A phenylalanine on a loop, flanked by a strand bearing isoleucine and leucine, is the landmark of this site on an Ecp2 effector protein domain-containing protein from Sordariomycetes. Every structure here, and every verdict on whether binding rises, falls or holds, is computed rather than measured.

The target, possibly one domain of the full protein: MKLQMMSAVALATLVHVSTANFDVYMADEQTAIPQVWPVWHIWDTDPNCDEVLGDNPNYLGSDDVSGDNVGVRCDADDLRDCVSQSAPAEAIRILEMNFNNDDPIYHWTIYQDRNYDMIGLDGNVYGNCILFPGNSYDCVNPLIGGFSGTRKFRCLTEFTAAQIKAEWGN

The starting design, a 68-residue minibinder: MTVLKPNRVLLNFDSEEKLDRFLDIVTSVEGMRVRASLEIEGDNYELNLRMDDPEHIETVEEIYEEVQ

Structure prediction before any mutation:
């Protein structure tokens, strides 16, 4: 009984202060020069353009996100599916996300053939991601550039985008 | 809710908002670990949810009914 001292119903009525999970977007910086790899954004909720154009980390697509190399590595049978926002998220076979060069807890890899389990550098499972299409943004500011982005995944985990970004310096 | 196995259920939501709220609550319950996959067809969100512990099925059902 003490382990059940708060029912799911009572928890449901009290939950609005804290969130879990984060969403992963494949994004593109709208410049005159095409990028080889996308930019990746993470969000806790569907962002508006003030948030997209604001002070938000741009996690660069990269072949090497090991160690101190912050960024996102994407692999697919057809690598064009790692730069195309219109490609289905299930075309991505591996997404390695290194969000913080000082704390390896924020380094996870998801694998399509492992049901998108979030595997840490220590080999432990920190959650699982689901295919989560259905939202996109297209935000333009002529002074600072613009971004378009398409949601690919929601990662079910104890970590939030706000926590991950707070560990990112400045 | 359709029970597929003692630790696996199918849940259906008629809006993304209900699904979002369900997922936020279920992942906030201490000691509960779930895995999921989602299929979207039209305005229906079908969640295939696996619980590591079958004793959690009653808690999952309570959360599911609350967000409806």
């Amino acid at each position: 009984m003490k382990l059940q001292m708060m029912s799911a119903v009572a928890l449901a009525t009290l939950v609005h202060v804290s969130t879990a999970n984060f969403d992963v977007y494949m994004a593109d910086e709208q410049t005159a020069i095409p990028q080889v790899w996308p930019v990746w954004h993470i969000w806790d909720t569907d962002p508006n353009c003030d948030e997209v154009l604001g002070d938000n980390p741009n996690y660069l697509g990269s072949d090497d996100v090991s160690g101190d190399n912050v960024g996102v590595r994407c692999d697919a049978d057809d690598l064009r599916d790692c730069v195309s926002q219109s490609a289905p998220a299930e075309a991505i076979r591996i997404l390695e996300m290194n969000f913080n060069n000082d704390d390896p807890i924020y380094h996870w890899t998801i694998y399509q053939d492992r049901n998108y389990d979030m595997i840490g550098l220590d080999g432990n499972v920190y959650g699982n991601c689901i295919l989560f299409p259905g939202n996109s943004y297209d935000c333009v500011n002529p002074l600072i550039g613009g971004f378009s982005g398409t949601r690919k995944f929601r990662c079910l985990t104890e970590f939030t985008a706000a926590q991950i970004k707070a560990e990112w310096g400045n | 809710m359709t029970v597929l196995k003692p630790n696996r259920v199918l849940l259906n939501f008629d809006s993304e908002e209900k699904l979002d709220r369900f997922l936020d609550i279920v992942t906030s319950v201490e000691g509960m670990r779930v895995r999921a996959s989602l299929e979207i067809e039209g305005d229906n969100y079908e969640l295939n949810l696996r619980m590591d512990d079958p004793e959690h099925i009653e808690t999952v059902e309570e959360i599911y009914e609350e967000v409806q």

The binder meets that phenylalanine, Phe132, and its surroundings mainly through its first helix and third strand. Each trial edits the parent sequence, meaning the best design so far, and only an improvement is carried forward.

What does L19A do to the interaction? The binder's Leu19, in the first helix, rests against target Phe132. The edit is predicted to loosen the interaction, and no reliable bound arrangement emerges. Alanine's lone methyl group is probably too short to cover the ring.

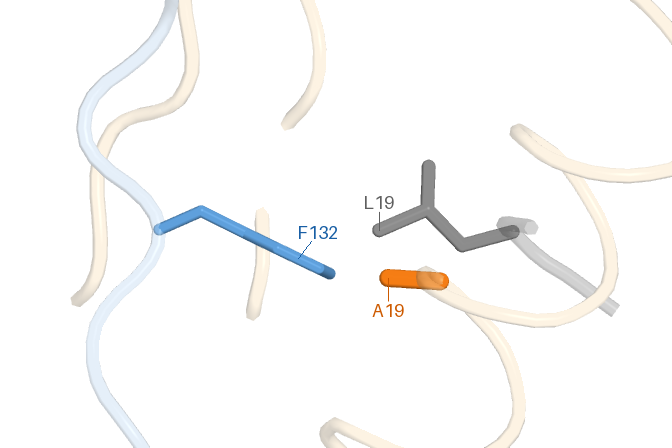
L19A beside target Phe132, with the old side chain gray, the new one orange and the target blue. The close-ups each come from a single predicted structure, whose polar contacts are dashed; the discussion ignores those that don't recur across predictions.

Should we worry about A36W? Ala36, in the binder's third strand, makes a backbone hydrogen bond to target Asn128. Yes, binding is predicted to worsen, and the binder's placement becomes uncertain. Such a bond needs a close approach, which a bulky indole may prevent.

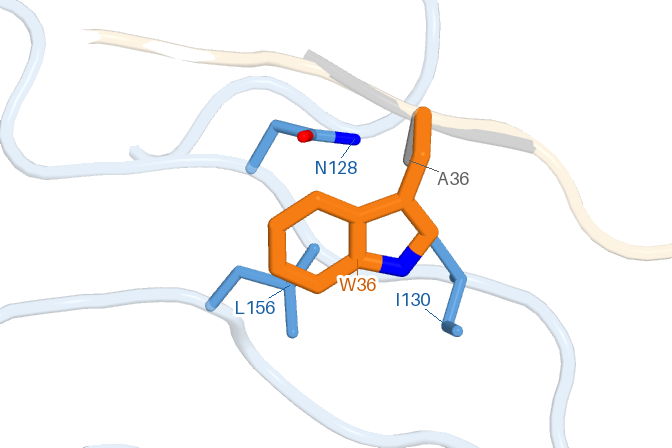
A36W laid onto the earlier pose, with target Asn128, Ile130 and Leu156.

Is L19P, which replaces the leucine lying against target Phe132, bad news? Yes, the prediction is unfavorable, with no convincing docking. Proline lacks both leucine's reach and the amide hydrogen a helix uses, so packing and helix may suffer together.

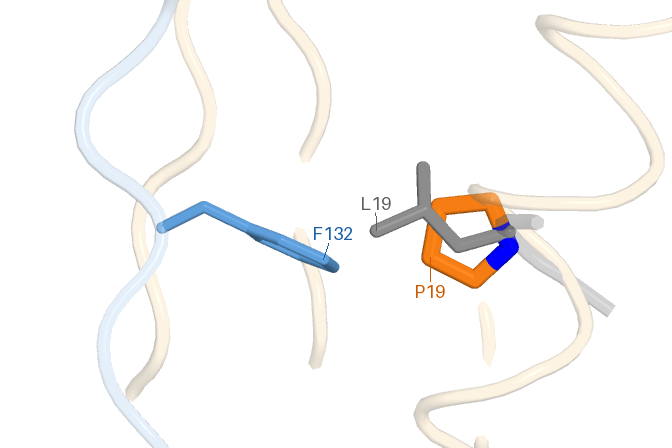
L19P laid onto the earlier pose, with target Phe132.

How does L23Q affect the interaction? Leu23, a helical turn beyond Leu19, leans on target Leu156. The modelled interaction weakens, and the binder finds no dependable position. Glutamine is similar in size, but its amide probably gives up water at a greasy contact for little return.

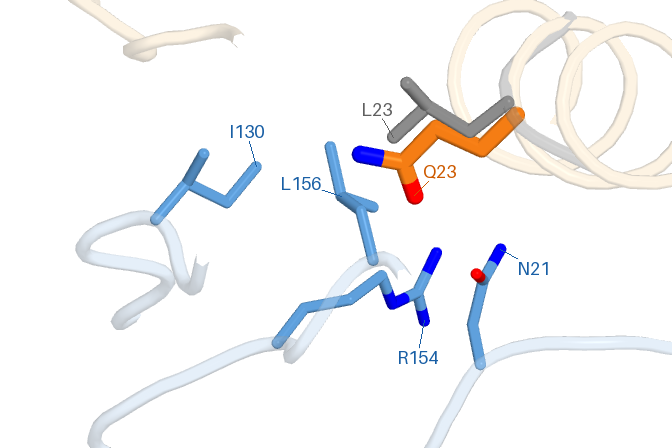
L23Q laid onto the earlier pose, with target Asn21, Ile130, Arg154 and Leu156.

Might D20S wreck binding? Asp20, in the first helix, forms a salt bridge with target Arg154. No, predicted binding improves greatly, and D20S enters the parent sequence. Ser20 only grazes target Phe132 and Arg154, so its contacts do not explain the gain. Perhaps stripping water from the aspartate costs more than the salt bridge repays.

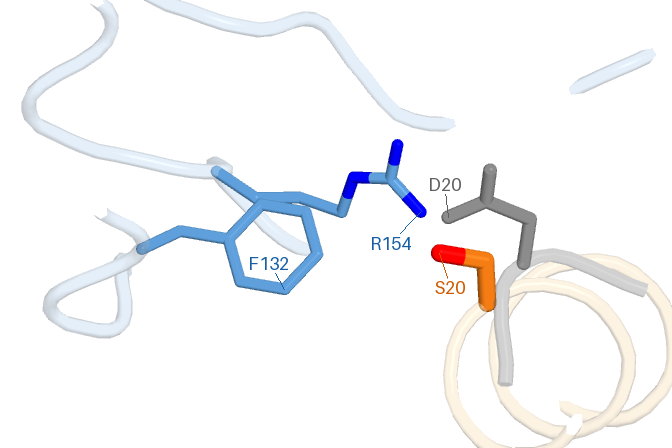
D20S with target Phe132 and Arg154.

Is I40P bad news for the binder? Ile40, in the third strand, sits against target Pro133. Yes, computed binding falls. Pro40 makes no lasting contact, and binder Arg35 stops packing against target Asn128. In this sequence, proline's restricted backbone may alter how the strand lies.

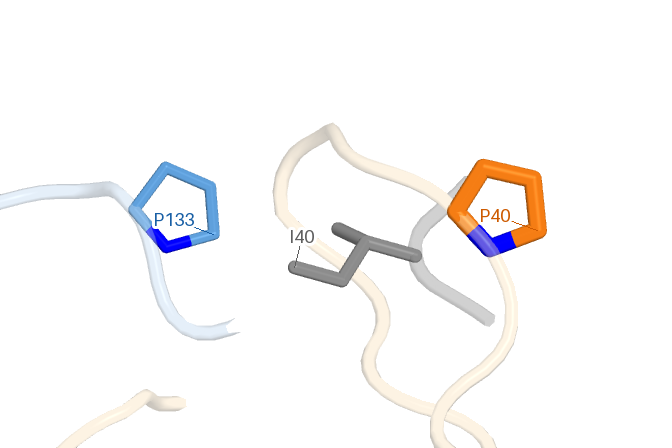
I40P with target Pro133.

What happens with E62K? Glu62, in the binder's second helix, just brushes target Gln4. Nothing notable is predicted; the interaction holds and the parent sequence stays. Lys62 has no regular partner, which suggests that either charge is tolerated at this fringe.

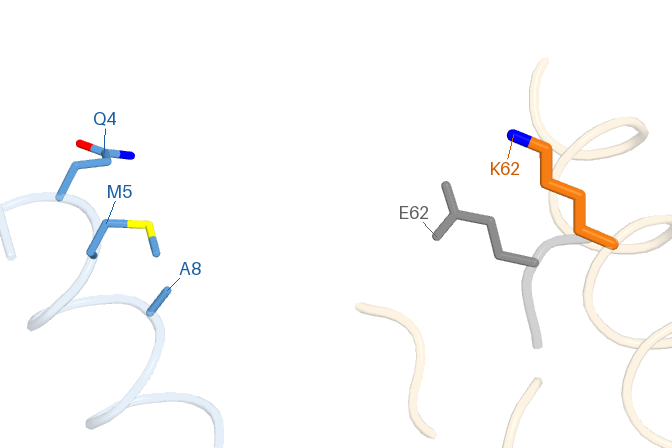
E62K with target Gln4, Met5 and Ala8.

Is E17A cause for concern? Glu17 belongs to the first helix but has no consistent contact with the target. No, it seems to leave predicted binding alone, and it is not kept. Ala17 is equally uninvolved, probably because the position faces away from the interface.

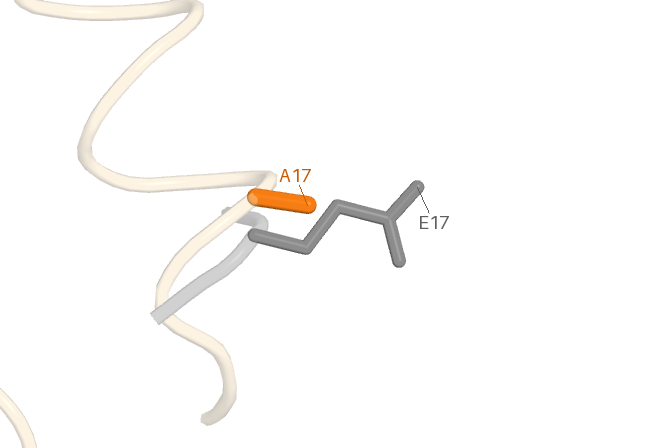
E17A, with no target residue near enough to draw.

Does S37T spell trouble? Ser37, in the third strand, lightly touches target Asn115 and Ile130. Yes, binding is expected to decline. Thr37 retains only the faint touch on Ile130. Its extra methyl may crowd a close approach, though such light contacts leave the cause uncertain.

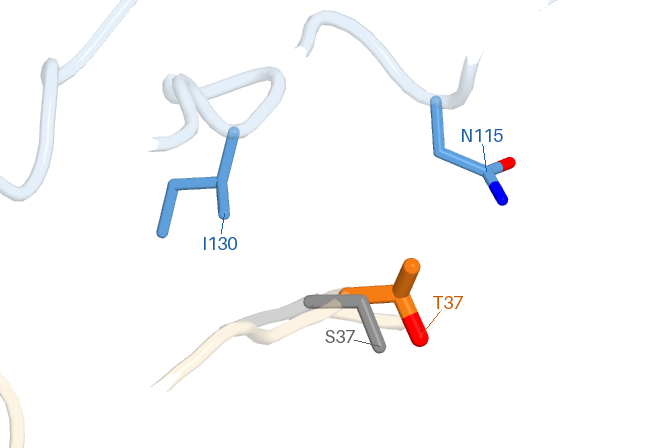
S37T with target Asn115 and Ile130.

What does L38S+I40P do to the interaction? In the third strand, Leu38 lies against target Ile130 and Phe132, and Ile40 against Pro133. The pair tightens the predicted interaction, and both edits join the parent sequence. Ser38 still meets Ile130 and hydrogen-bonds to the backbone of target Leu131, while Pro40 nestles against Leu131 and Pro133. Binder Tyr45, in the fourth strand, now reaches Phe132 and hydrogen-bonds to the backbone of Pro133. Since I40P alone is unfavorable, the smaller serine plausibly lets the strand settle where proline fits.

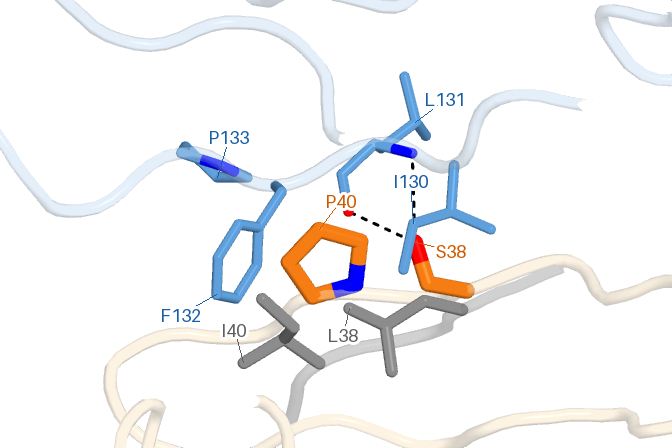
L38S+I40P with target Ile130, Leu131, Phe132 and Pro133.

Should L19I worry us, given that Leu19 presses on target Phe132? No, modelled binding is about the same, so the parent sequence keeps leucine. Ile19 still covers the ring, and binder Glu16 gains packing against target Arg151. Set beside alanine and proline, this suggests that the position needs a hydrophobic side chain of roughly leucine's size.

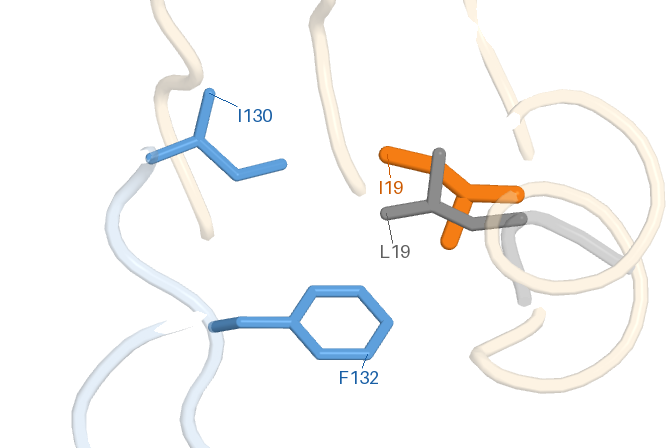
L19I with target Ile130 and Phe132.

Is E65I bad news? Glu65, in the second helix, has no settled partner on the target. The prediction is neither good nor bad, and the edit is left behind. Ile65 finds no partner either, and a hydrophobic group presumably adds little without a surface to bury against.

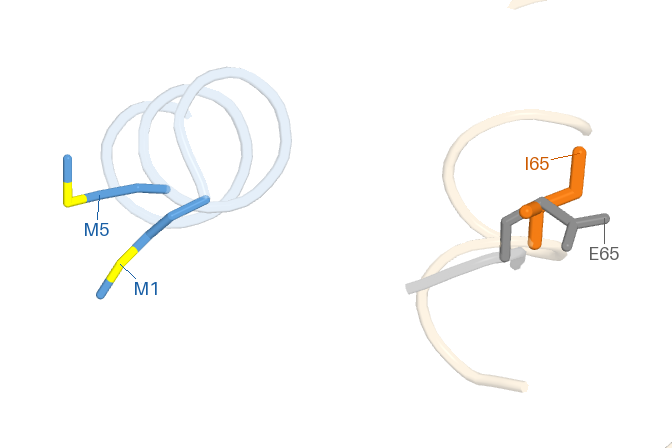
E65I with target Met1 and Met5.

How does the interaction respond to L23N+E30N? Binder Leu23 contacts target Leu156, while Glu30, in a binder loop, makes no sustained contact. The predicted interaction loosens sharply, leaving no trustworthy picture of the complex. The edits are not separated here, but the result with L23Q makes a polar residue at position 23 the likelier cause.

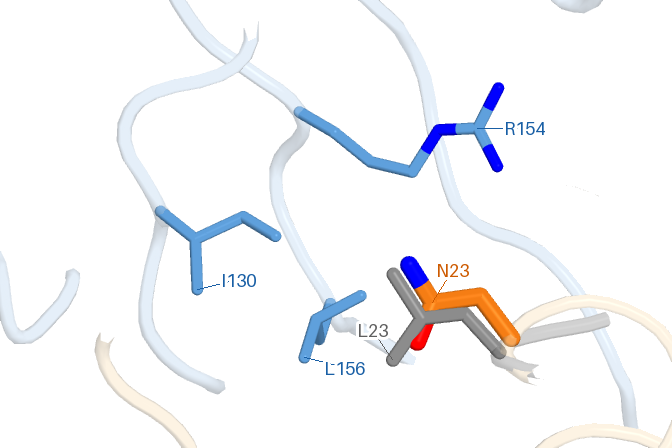
L23N laid onto the earlier pose, with target Ile130, Arg154 and Leu156.

Could L23W, replacing that same leucine against target Leu156, damage binding? Yes, binding is predicted to become far worse, and the binder cannot be placed with any assurance. Tryptophan is hydrophobic but probably too large. Together with the polar replacements, it suggests that both size and chemistry matter here.

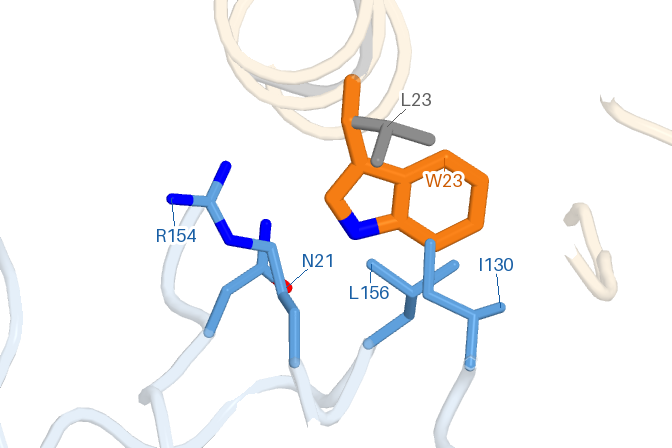
L23W laid onto the earlier pose, with target Asn21, Ile130, Arg154 and Leu156.

Is K5E unwelcome news? Lys5, in the binder's first strand, has no persistent contact with the target. No, the news is good: predicted binding improves, and K5E joins the parent sequence. Glu5 does not engage the target either, so contacts offer no explanation. An effect on overall charge or on the binder's own fold is possible.

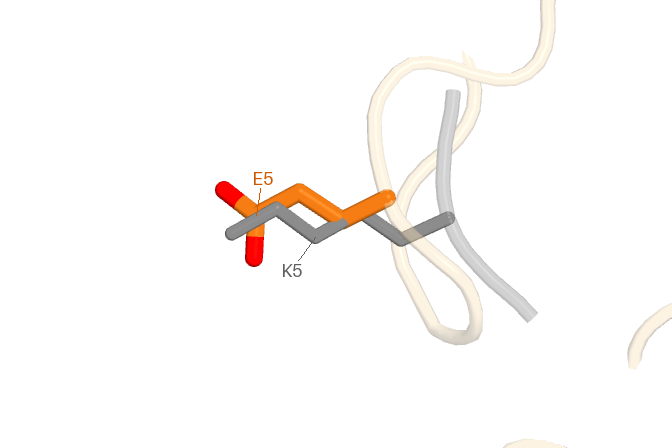
K5E, with no target residue near enough to draw.

What comes of E16S+A36N? Glu16, in the first helix, lies against target Phe132 and Gly134 and forms a salt bridge with Arg151, though near the like charge of Asp46. Binder Ala36 makes backbone hydrogen bonds to target Asn115 and Asn128. The computed interaction becomes much looser.

The binder shifts, with Ser16 disengaged and Asn36 against target Ile130 and Leu131, hydrogen-bonded to the latter's backbone. Binder Glu39 gains a hydrogen bond to the backbone of target Ala89, but Leu23 and Ser38 lose their packing on target Leu156 and Ile130, and Thr27 its hydrogen bond to target Asn21. The new contacts apparently cannot replace the old, and neither edit can be blamed alone.

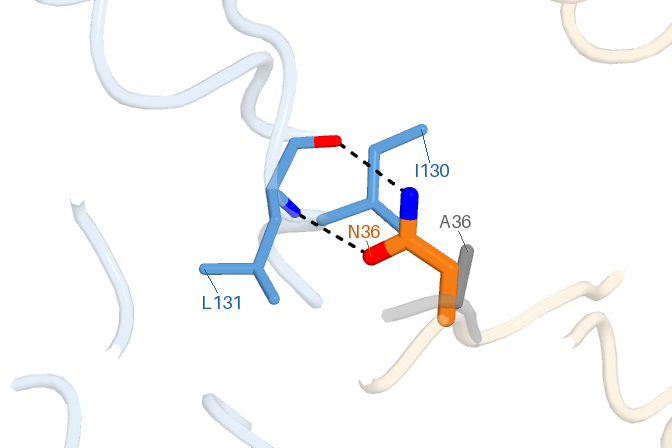
A36N with target Ile130 and Leu131, the old binder laid onto the new pose.

Need we fear E66P? Glu66, in the second helix, skims target Val9. No, binding is expected to stay much the same, and the parent sequence is unchanged. Pro66 has no stable contact, and so near the chain's end it probably has little helix to disturb.

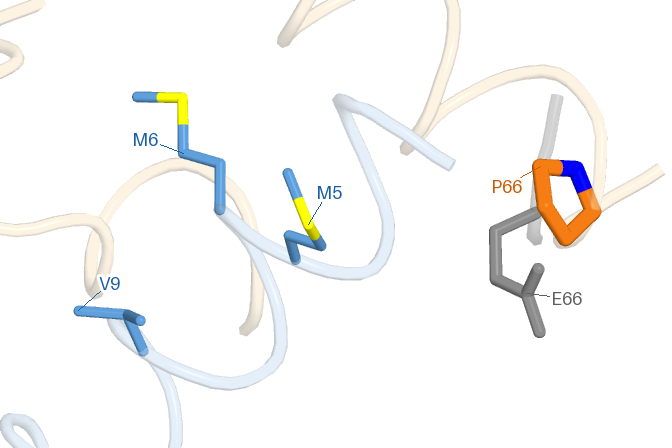
E66P with target Met5, Met6 and Val9.

Is the reversal P40I bad news? Binder Pro40 rests against target Leu131 and Pro133. Yes, modelled binding drops, so proline stays. Ile40 reaches only Pro133, and binder Tyr45 loses its hold on target Phe132 and the Pro133 backbone. With Ser38 present, proline seems to help bring that tyrosine into place.

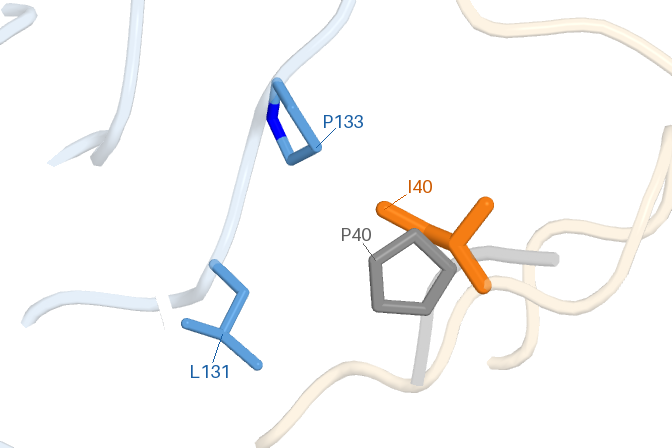
P40I with target Leu131 and Pro133.

What does the reversal S38L do? Binder Ser38 touches target Ile130 and hydrogen-bonds to the Leu131 backbone. The edit greatly loosens the predicted interaction, so serine stays. Leu38 packs against target Ile130 and Phe132, but the hydrogen bond is gone, Pro40 leaves Leu131, and Tyr45 lets go of Phe132 and Pro133. Leucine's bulk probably props its neighbors away from the target.

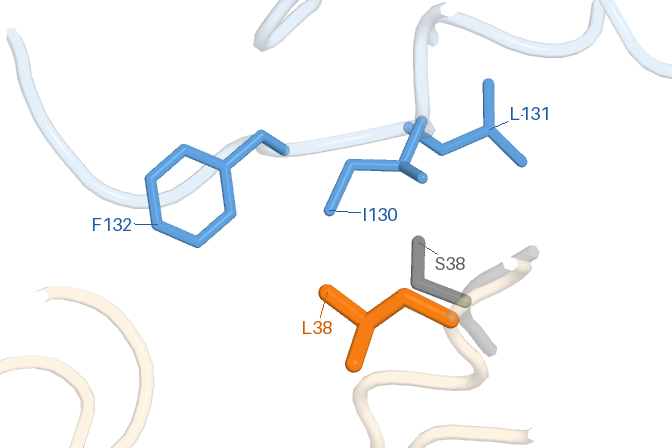
S38L with target Ile130, Leu131 and Phe132.

The best design overall carries K5E+D20S+L38S+I40P. It is predicted to bind far better than the start, with a confidently modelled interface.

Its sequence: MTVLEPNRVLLNFDSEEKLSRFLDIVTSVEGMRVRASSEPEGDNYELNLRMDDPEHIETVEEIYEEVQ

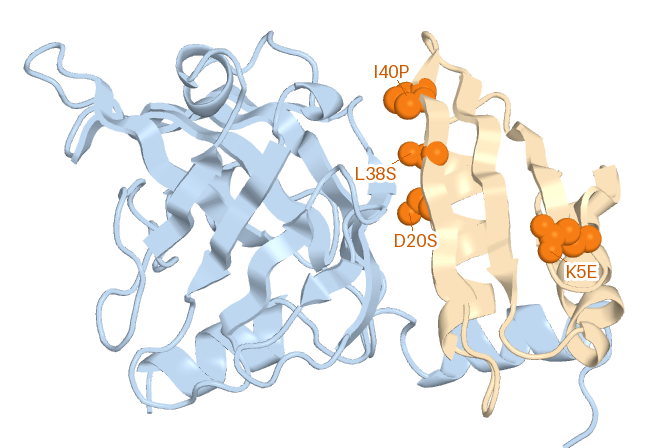
The final complex, with the target pale blue, the binder pale orange and the side chains that differ from the start as orange spheres.

So what does this target want from a binder? Along the first helix, the predictions favor medium-sized aliphatic side chains: leucine or isoleucine at 19 against target Phe132, and leucine at 23 against target Leu156. They prefer serine to aspartate at 20. In the final model Ser20 hydrogen-bonds to target Arg154, while binder Asp24 supplies the salt bridge. Around this core, binder Glu16, Ile25, Thr27 and Arg35 meet target Arg151, Val9, Asn21 and Asp117, respectively, though none is tested alone.

Along the third strand, the predictions favor compact residues and hydrogen bonds involving the backbone: alanine at 36, serine at 37, and serine at 38 together with proline at 40, the pairing that brings Tyr45 onto the target's Phe132 loop. Away from the interface, glutamate at 5 is favored for unclear reasons, while the edits at 17, 62, 65 and 66 make little difference. The predictions argue against alanine or proline at 19, polar or oversized residues at 23, added bulk at 36 through 38, and proline at 40 while leucine still occupies 38.